User: Which surface of the CRISPR-associated endoribonuclease Cas2 does this antibody Fv cover?

The target is: MSSKKWYLLSYDIRDPKRLRRAAKAILGRGERVQYSVFRCRLTKVQLEKLLWEMGKFLQEEDSLMVIGLCGSCVRRIEQIGEHVEWPEIEDTFDII

The starting binder is: VH: QVQLQESGAELVRPGASVKLSCKASGYTSISLGINWVKQRPGQGLEWIGNIHRLFGITNYNQKFKDKATLTVDKSSNTAYIQLSSPTSEDSAVYYCTRTHNDIYYWGQGTTLTVSA VL: DIQLTQSPALMSASPGEKVTMTCSASSSVKSIYWYQQKPRSSPKPWIYLTSNLVSGVPARFSGSGSGTSYSLTISSMEAEDAATYYCQQEDFPSTTFGGGTKLELK

Structure prediction before any mutation:
Amino acid sequence: MSSKKWYLLSYDIRDPKRLRRAAKAILGRGERVQYSVFRCRLTKVQLEKLLWEMGKFLQEEDSLMVIGLCGSCVRRIEQIGEHVEWPEIEDTFDII
Amino acid sequence: QVQLQESGAELVRPGASVKLSCKASGYTSISLGINWVKQRPGQGLEWIGNIHRLFGITNYNQKFKDKATLTVDKSSNTAYIQLSSPTSEDSAVYYCTRTHNDIYYWGQGTTLTVSA
Amino acid sequence: DIQLTQSPALMSASPGEKVTMTCSASSSVKSIYWYQQKPRSSPKPWIYLTSNLVSGVPARFSGSGSGTSYSLTISSMEAEDAATYYCQQEDFPSTTFGGGTKLELK
């Protein structure tokens, strides 16, 4: 049974064309939380597909960081300022 | 700029496991996946599977699931294919491929010959 | 699994002739890749994302198509174009190749 997990994705991409392409790919599956930081709720296969798609155009000078988050880790996230809120994450796992 | 260097030609006896390598150079983070493709003499191209460099996640063509094992060494940026219990049907050229700017680049191929 | 059928399997063309070969998919795909392979050589990327020529590919080549039907066209055959051409599609997590079209110089 495939379950979804929260992932934090962060990139450092300097080429404007690749930057737009990366943001578009991630926003199709998640939400922006800071300028180059996104959150996605994905299964392992969905994450693999996203990374496969991004791997087609990312270059050596680019970087992509992917962090898998546990539910308790997400609940402990604190933000300061006017950036996107981290809403309480509802349990999306069904009881098997 | 993207360079895939595959291991040299191999001649093996039936049943002797063999491991072929594919080292990527010039780039360390460009492609998250390495694909392996088989081509028998005078035949077409058959996709064997891929392995994703970041997580070591593998996907196999069902035909090769029990024949091939894909691994990766992240520190040396080298992907491997191991063929179990080789037979004459496994005699072929084995290619690795990876993407750069939406183009799939291919190694030169490694010829594997399994003696009768 | 998406199957690719290339037609014809074998064809001949004289210098200057227009050549068209096809790649048909068993279900809709987003795009097709084309490769040229000559004897004793690895496949060379030729056309990517259906219609874009890889750098160094002569302008006489073109690719087109959508959905389940794709083609590679040579506007005017040259001797060096004699080769086997393969199409490829990808449907994550897997990829599929066509059986190839062998193009011979007549």

Expert: Mainly the helix from K44 to F57 and the loop after it, plus R21. Heavy-chain CDR-H1 and CDR-H2 rest on E48, L51, W52, Q59 and E60, while CDR-H3 meets R21, K56 and Q59. Light-chain CDR-L3 lies against E48, K49, W52 and K56.

Every structure and binding effect here is a computed prediction, not a measurement. Numbering is sequential along each chain, and residues with no chain label belong to the target. Each step edits the reference, meaning the best design so far.

User: Is a variant with heavy-chain S29G and light-chain F92E predicted to bind more weakly or more strongly than the start?

Expert: More weakly, by prediction. Light-chain F92 packs against E48, K49 and W52. The glutamate instead forms a salt bridge with K56 but sits near the like-charged E53, and the pose shifts. Heavy-chain position 29 loses its faint touch on Q59 and E60. Losing the aromatic packing is a plausible cost, though the edits cannot be separated.

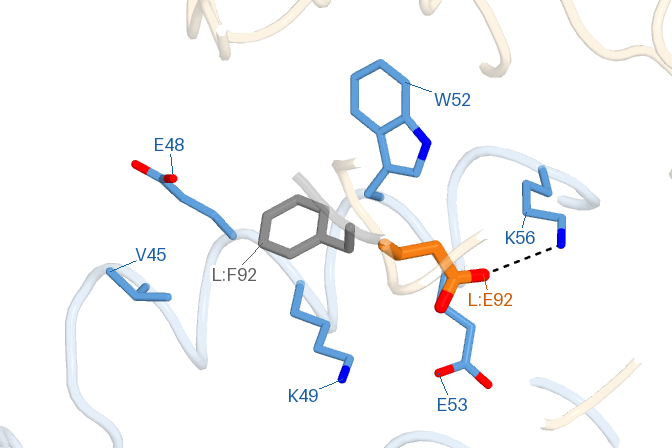
Light-chain F92E, old side chain gray and new orange, with target V45, E48, K49, W52, E53 and K56 in blue. In every panel, a dashed line is a polar contact in that particular model; the description keeps to bonds found in a majority of the models.

User: How do heavy-chain I30T and light-chain F92S alter the interaction?

Expert: It is predicted to be diminished. Heavy-chain position 30 trades packing on Q59 and E60 for hydrogen bonds to E60. The small light-chain serine only grazes W52 and K56, and light-chain E90 loses its salt bridge to K56. New heavy-chain hydrogen bonds, including ones to G55 and E61, apparently do not compensate.

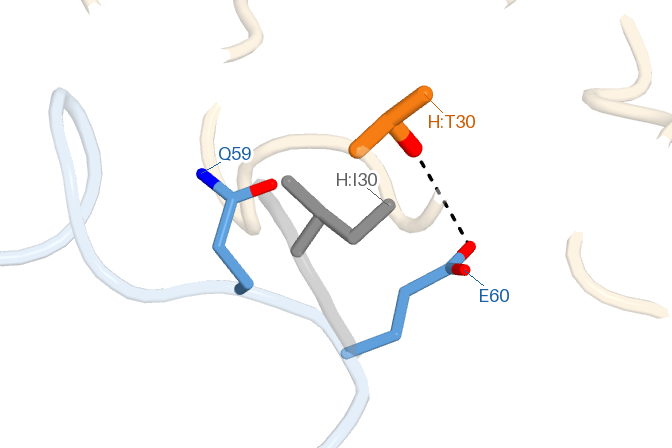
Heavy-chain I30T beside target Q59 and E60, with the old binder laid onto the new pose.

User: Is complex formation favoured or disfavoured by heavy-chain N101L with light-chain F92Q?

Expert: Disfavoured, the prediction says. In the reference, heavy-chain N101 hydrogen-bonds to Q59 and to the K56 backbone. Leucine has no polar side chain, and glutamine replaces the light-chain ring. The variant cannot be placed reliably on the target, so its contacts are unknown.

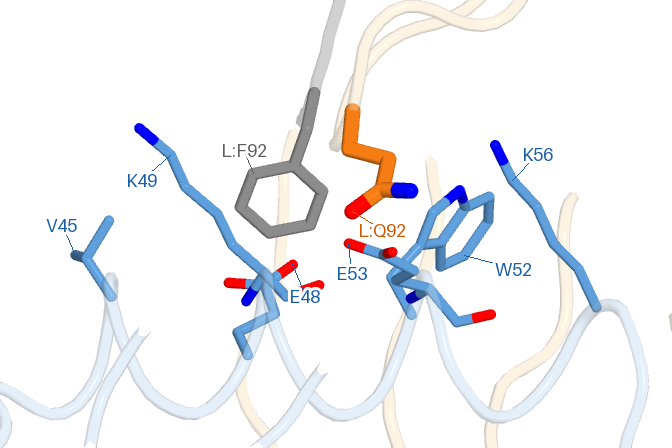
Light-chain F92Q with target V45, E48, K49, W52, E53 and K56.

User: How should heavy-chain H100V rank against the reference?

Expert: About level in predicted binding. This CDR-H3 histidine only brushes K56, and valine just brushes K56 and Q59. Heavy-chain L32 gains packing on G55, with no clear benefit. The position seems peripheral, and the edit is not kept.

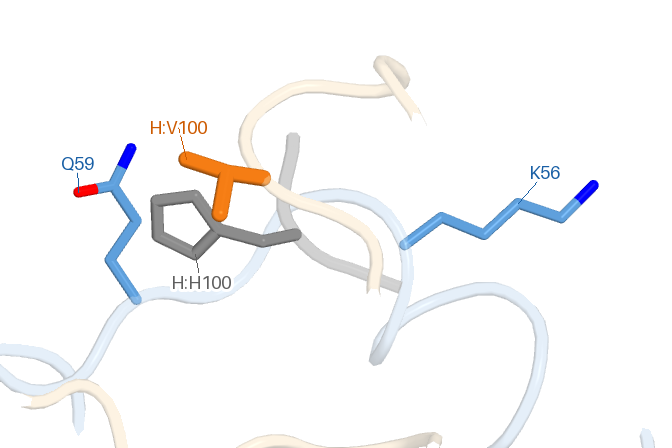
Heavy-chain H100V near target K56 and Q59.

User: What does light-chain P93E do to binding?

Expert: It enhances predicted binding and becomes the reference. The CDR-L3 proline makes no lasting contact, whereas glutamate forms a salt bridge with K49. The pose also shifts: heavy-chain L54 packs on E48 and makes a backbone hydrogen bond to it, while heavy-chain F55 leaves L51 and gains K44. The benefit may come from both the charge pair and the reseating.

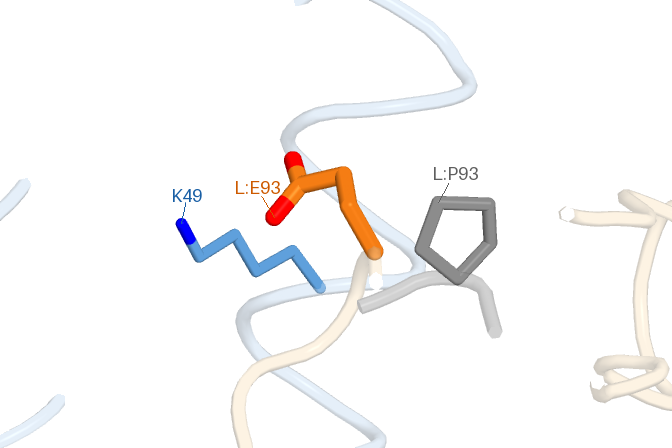
Light-chain P93E with target K49.

User: Is the variant with heavy-chain H52F and light-chain E93D expected to bind more weakly or more strongly?

Expert: Probably neither; the predictions are roughly equal. The CDR-H2 phenylalanine packs on E48 and W52, as histidine does. The shorter light-chain aspartate no longer holds K49, light-chain D91 loses its own bridge to that lysine, and heavy-chain L54 stops packing on E48. Either these losses matter little or the new ring offsets them. The reference stays.

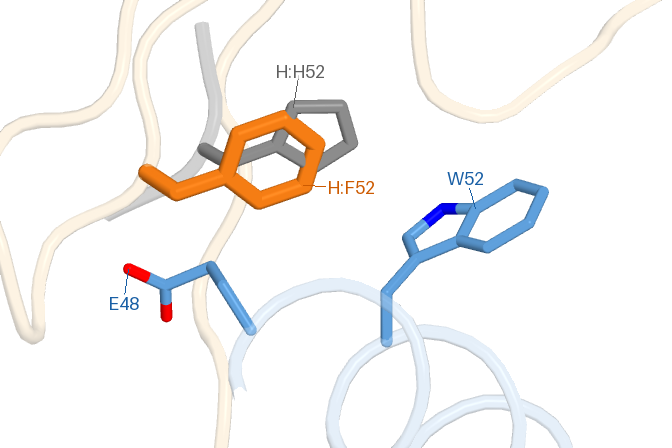
Heavy-chain H52F with target E48 and W52.

User: How does light-chain F92L alone alter the interaction?

Expert: It is greatly diminished in the prediction. Leucine still packs on K49 and W52 but loses E48. Heavy-chain L54 and F55 also lose their backbone hydrogen bonds to E48, and the former its packing there. Hydrophobicity alone seems insufficient: the broad, flat ring may help seat both chains on the helix.

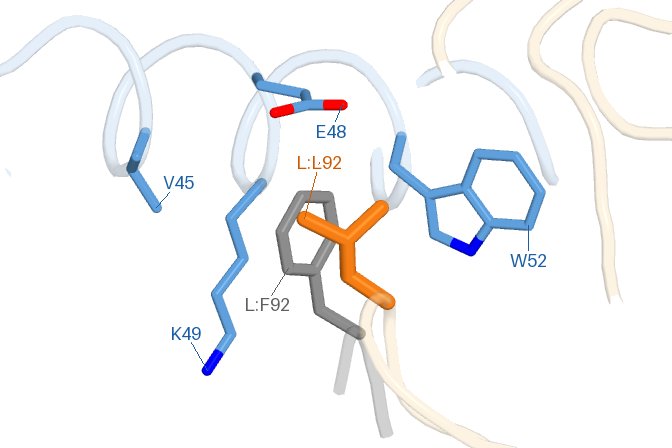
Light-chain F92L with target V45, E48, K49 and W52.

User: Do heavy-chain Y104V and light-chain F92I favour or disfavour the complex?

Expert: They are predicted to disfavour it strongly. Heavy-chain Y104 has only glancing contact with W52 and K56, while light-chain F92 is well packed. With both rings replaced by branched side chains, no trustworthy pose emerges. That fits the leucine result, although the heavy-chain edit may contribute too.

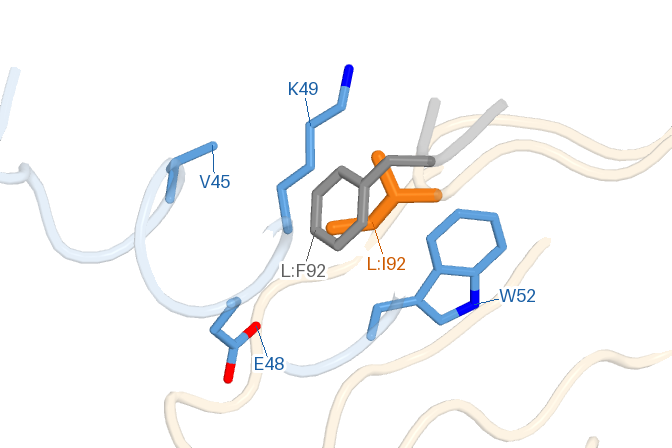
Light-chain F92I with target V45, E48, K49 and W52.

User: Where does a variant with light-chain E90Q and D91T rank?

Expert: Roughly level with the reference in predicted binding, so it is not kept. Glutamine preserves the packing on W52 but gives up the salt bridge to K56. Threonine gives up the bridge to K49 and only skims W52. These charge pairs appear dispensable here, perhaps because exposed charges are already well satisfied by water.

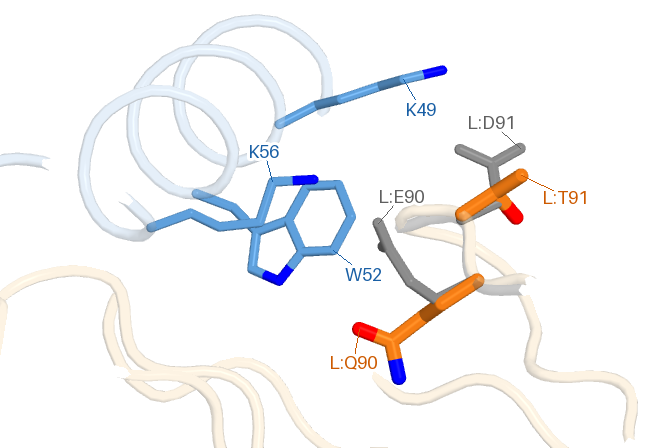
Light-chain E90Q and D91T with target K49, W52 and K56.

User: What do heavy-chain Y27I and light-chain Y33N do to binding?

Expert: They leave predicted binding about unchanged. The heavy-chain tyrosine packs on Q59 and E60, and isoleucine retains only E60. In CDR-L1, asparagine loses the tyrosine's marginal contact with K56, and light-chain D91 drops its bridge to K49. Neither ring seems essential, and the reference stands.

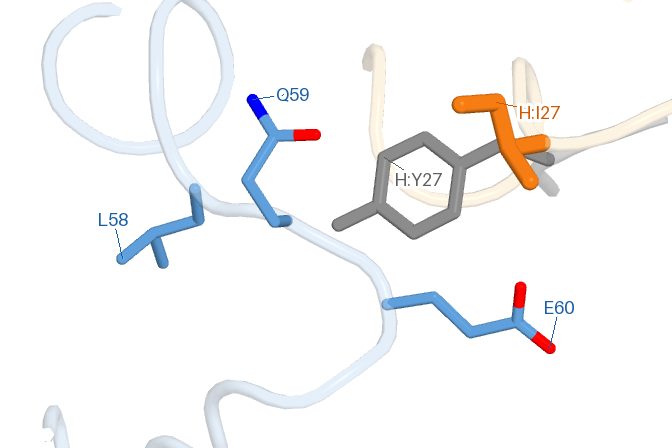
Heavy-chain Y27I with target L58, Q59 and E60.

User: Is the heavy-chain F55D variant predicted to bind more weakly or more strongly?

Expert: More weakly, the prediction suggests. This CDR-H2 phenylalanine packs on K44, L47 and E48, and its backbone hydrogen-bonds to E48. Aspartate still packs on K44 and gains a salt bridge with it, but loses the hold on L47 and E48 and puts a negative charge beside E48. Heavy-chain L54 also stops packing on E48. Repulsion and lost packing probably outweigh the bridge.

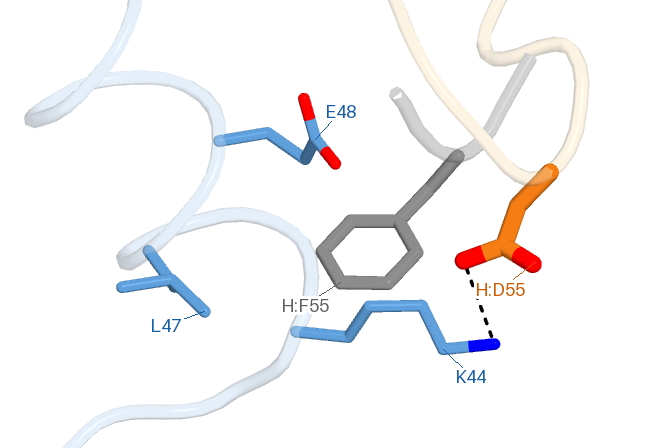
Heavy-chain F55D with target K44, L47 and E48.

User: How does heavy-chain F55M alter the interaction?

Expert: It leaves the modelled interaction essentially unaltered and is not kept. Methionine loses L47 but preserves the packing on K44 and E48 and the backbone hydrogen bond. A long, uncharged side chain seems enough to cover the hydrocarbon stems of those charged residues.

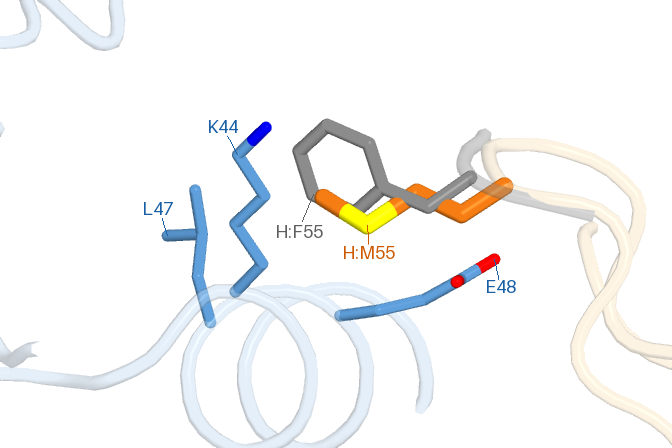
Heavy-chain F55M with target K44, L47 and E48.

User: Is the complex favoured or disfavoured by heavy-chain Y27F and F55Y?

Expert: Neither; predicted formation is about the same. At heavy-chain position 55, tyrosine reproduces the phenylalanine's contacts with K44, L47 and E48. At heavy-chain position 27, phenylalanine lets go of Q59 and E60, again suggesting that this contact is optional. The reference is unchanged.

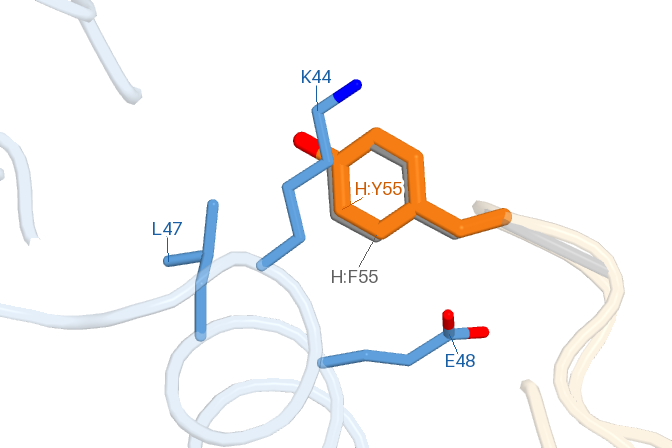
Heavy-chain F55Y with target K44, L47 and E48.

User: How should heavy-chain H52F with light-chain D91S rank?

Expert: Above the reference in predicted binding, and both edits carry forward. Phenylalanine again takes over the histidine's packing on E48 and W52. Serine gives up the bridge to K49 and lightly touches W52, while heavy-chain L54 loses its packing on E48. These contacts do not explain the gain. A less polar ring may suit W52, but the same edit comes out level alongside light-chain E93D, so the credit belongs to the pair.

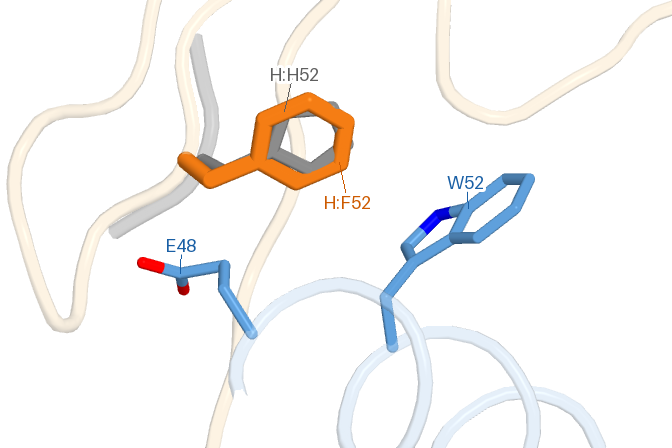
Heavy-chain H52F with target E48 and W52.

User: What do heavy-chain G33I and light-chain E90D do to binding?

Expert: They impair it, according to the prediction. Isoleucine packs on W52, which the CDR-H1 glycine hardly reaches. Aspartate keeps the bridge to K56 but loses the glutamate's packing on W52. Light-chain E93 also loses its bridge to K49, and heavy-chain L54 its hydrogen bond to E48. Added bulk or the shortened acid may disturb the fit around W52.

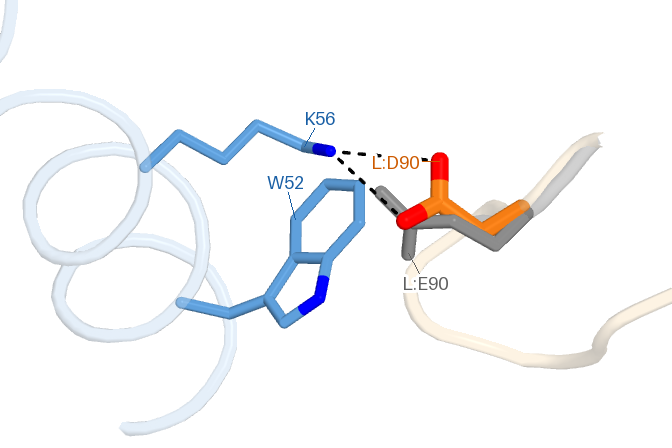
Light-chain E90D with target W52 and K56, the old binder laid onto the new pose.

User: Is the variant with heavy-chain S29F and T99V expected to bind more weakly or more strongly?

Expert: More strongly, by prediction, making this the new reference. The CDR-H1 serine merely grazes G55, whereas phenylalanine packs against L51, G55, L58 and L64. Glycine's lack of a side chain leaves room for a ring among those leucines. In CDR-H3, valine turns threonine's slight contact with K56 into packing. Burying more nonpolar surface is the likely reason, though neither edit is tested alone.

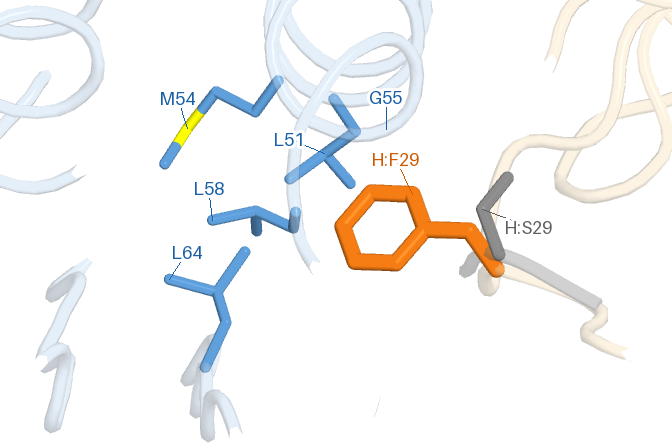
Heavy-chain S29F with target L51, M54, G55, L58 and L64.

User: How does heavy-chain S31T alter the interaction?

Expert: It is predicted to be diminished, so serine stays. That serine hydrogen-bonds to the side chain and backbone of E48 and nestles against E48, L51 and W52. Threonine holds none of these contacts, and heavy-chain F29 and I30 both lose L51. The extra methyl group probably does not fit and displaces CDR-H1.

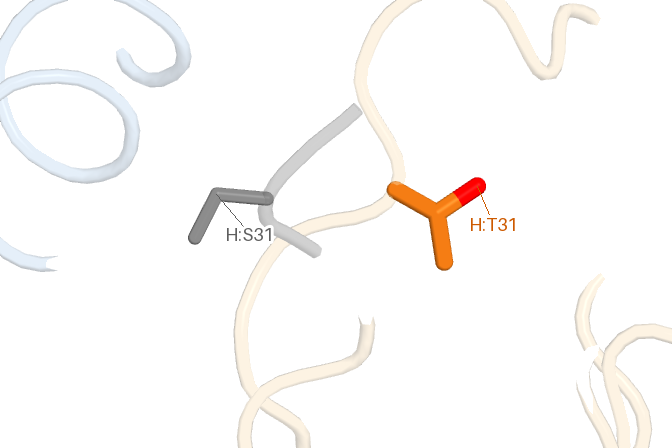
Heavy-chain S31T, with the old binder laid onto the new pose and no target residue close enough to draw.

User: Which design is best overall?

Expert: The one with heavy-chain S29F, H52F and T99V and light-chain D91S and P93E. It is predicted to bind far better than the start, with a confidently modelled interface.

Its sequence is: VH: QVQLQESGAELVRPGASVKLSCKASGYTFISLGINWVKQRPGQGLEWIGNIFRLFGITNYNQKFKDKATLTVDKSSNTAYIQLSSPTSEDSAVYYCTRVHNDIYYWGQGTTLTVSA VL: DIQLTQSPALMSASPGEKVTMTCSASSSVKSIYWYQQKPRSSPKPWIYLTSNLVSGVPARFSGSGSGTSYSLTISSMEAEDAATYYCQQESFESTTFGGGTKLELK

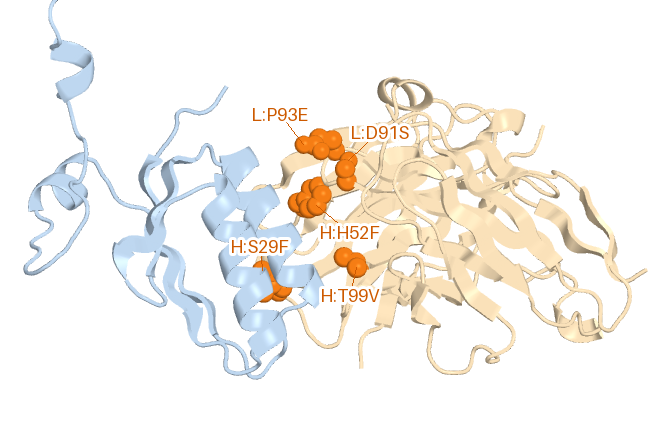
The whole final complex, target pale blue and binder pale orange, with side chains that differ from the start as orange spheres.

User: What does this target want from a binder?

Expert: The predictions favour close packing along the helix, centred on E48, L51 and W52. Light-chain position 92 wants phenylalanine, as every variant replacing it fares worse. Heavy-chain position 31 wants a small hydrogen-bonding serine. Heavy-chain position 55 needs a sizeable uncharged side chain over K44 and E48, with phenylalanine, tyrosine and methionine all serving.

Also favoured, though only within paired edits, are heavy-chain F29 in the leucine patch, heavy-chain F52 against W52, heavy-chain V99 against K56 and light-chain S91. Glutamate at light-chain position 93 is favoured over proline and pairs with K49. Heavy-chain N101 and D102 supply polar contacts to K56, Q59 and R21 in both the first and final designs, though neither is tested alone.

The predictions argue against an acid at heavy-chain position 55 beside E48, extra bulk at heavy-chain position 31, and trading well-seated packing for a surface salt bridge.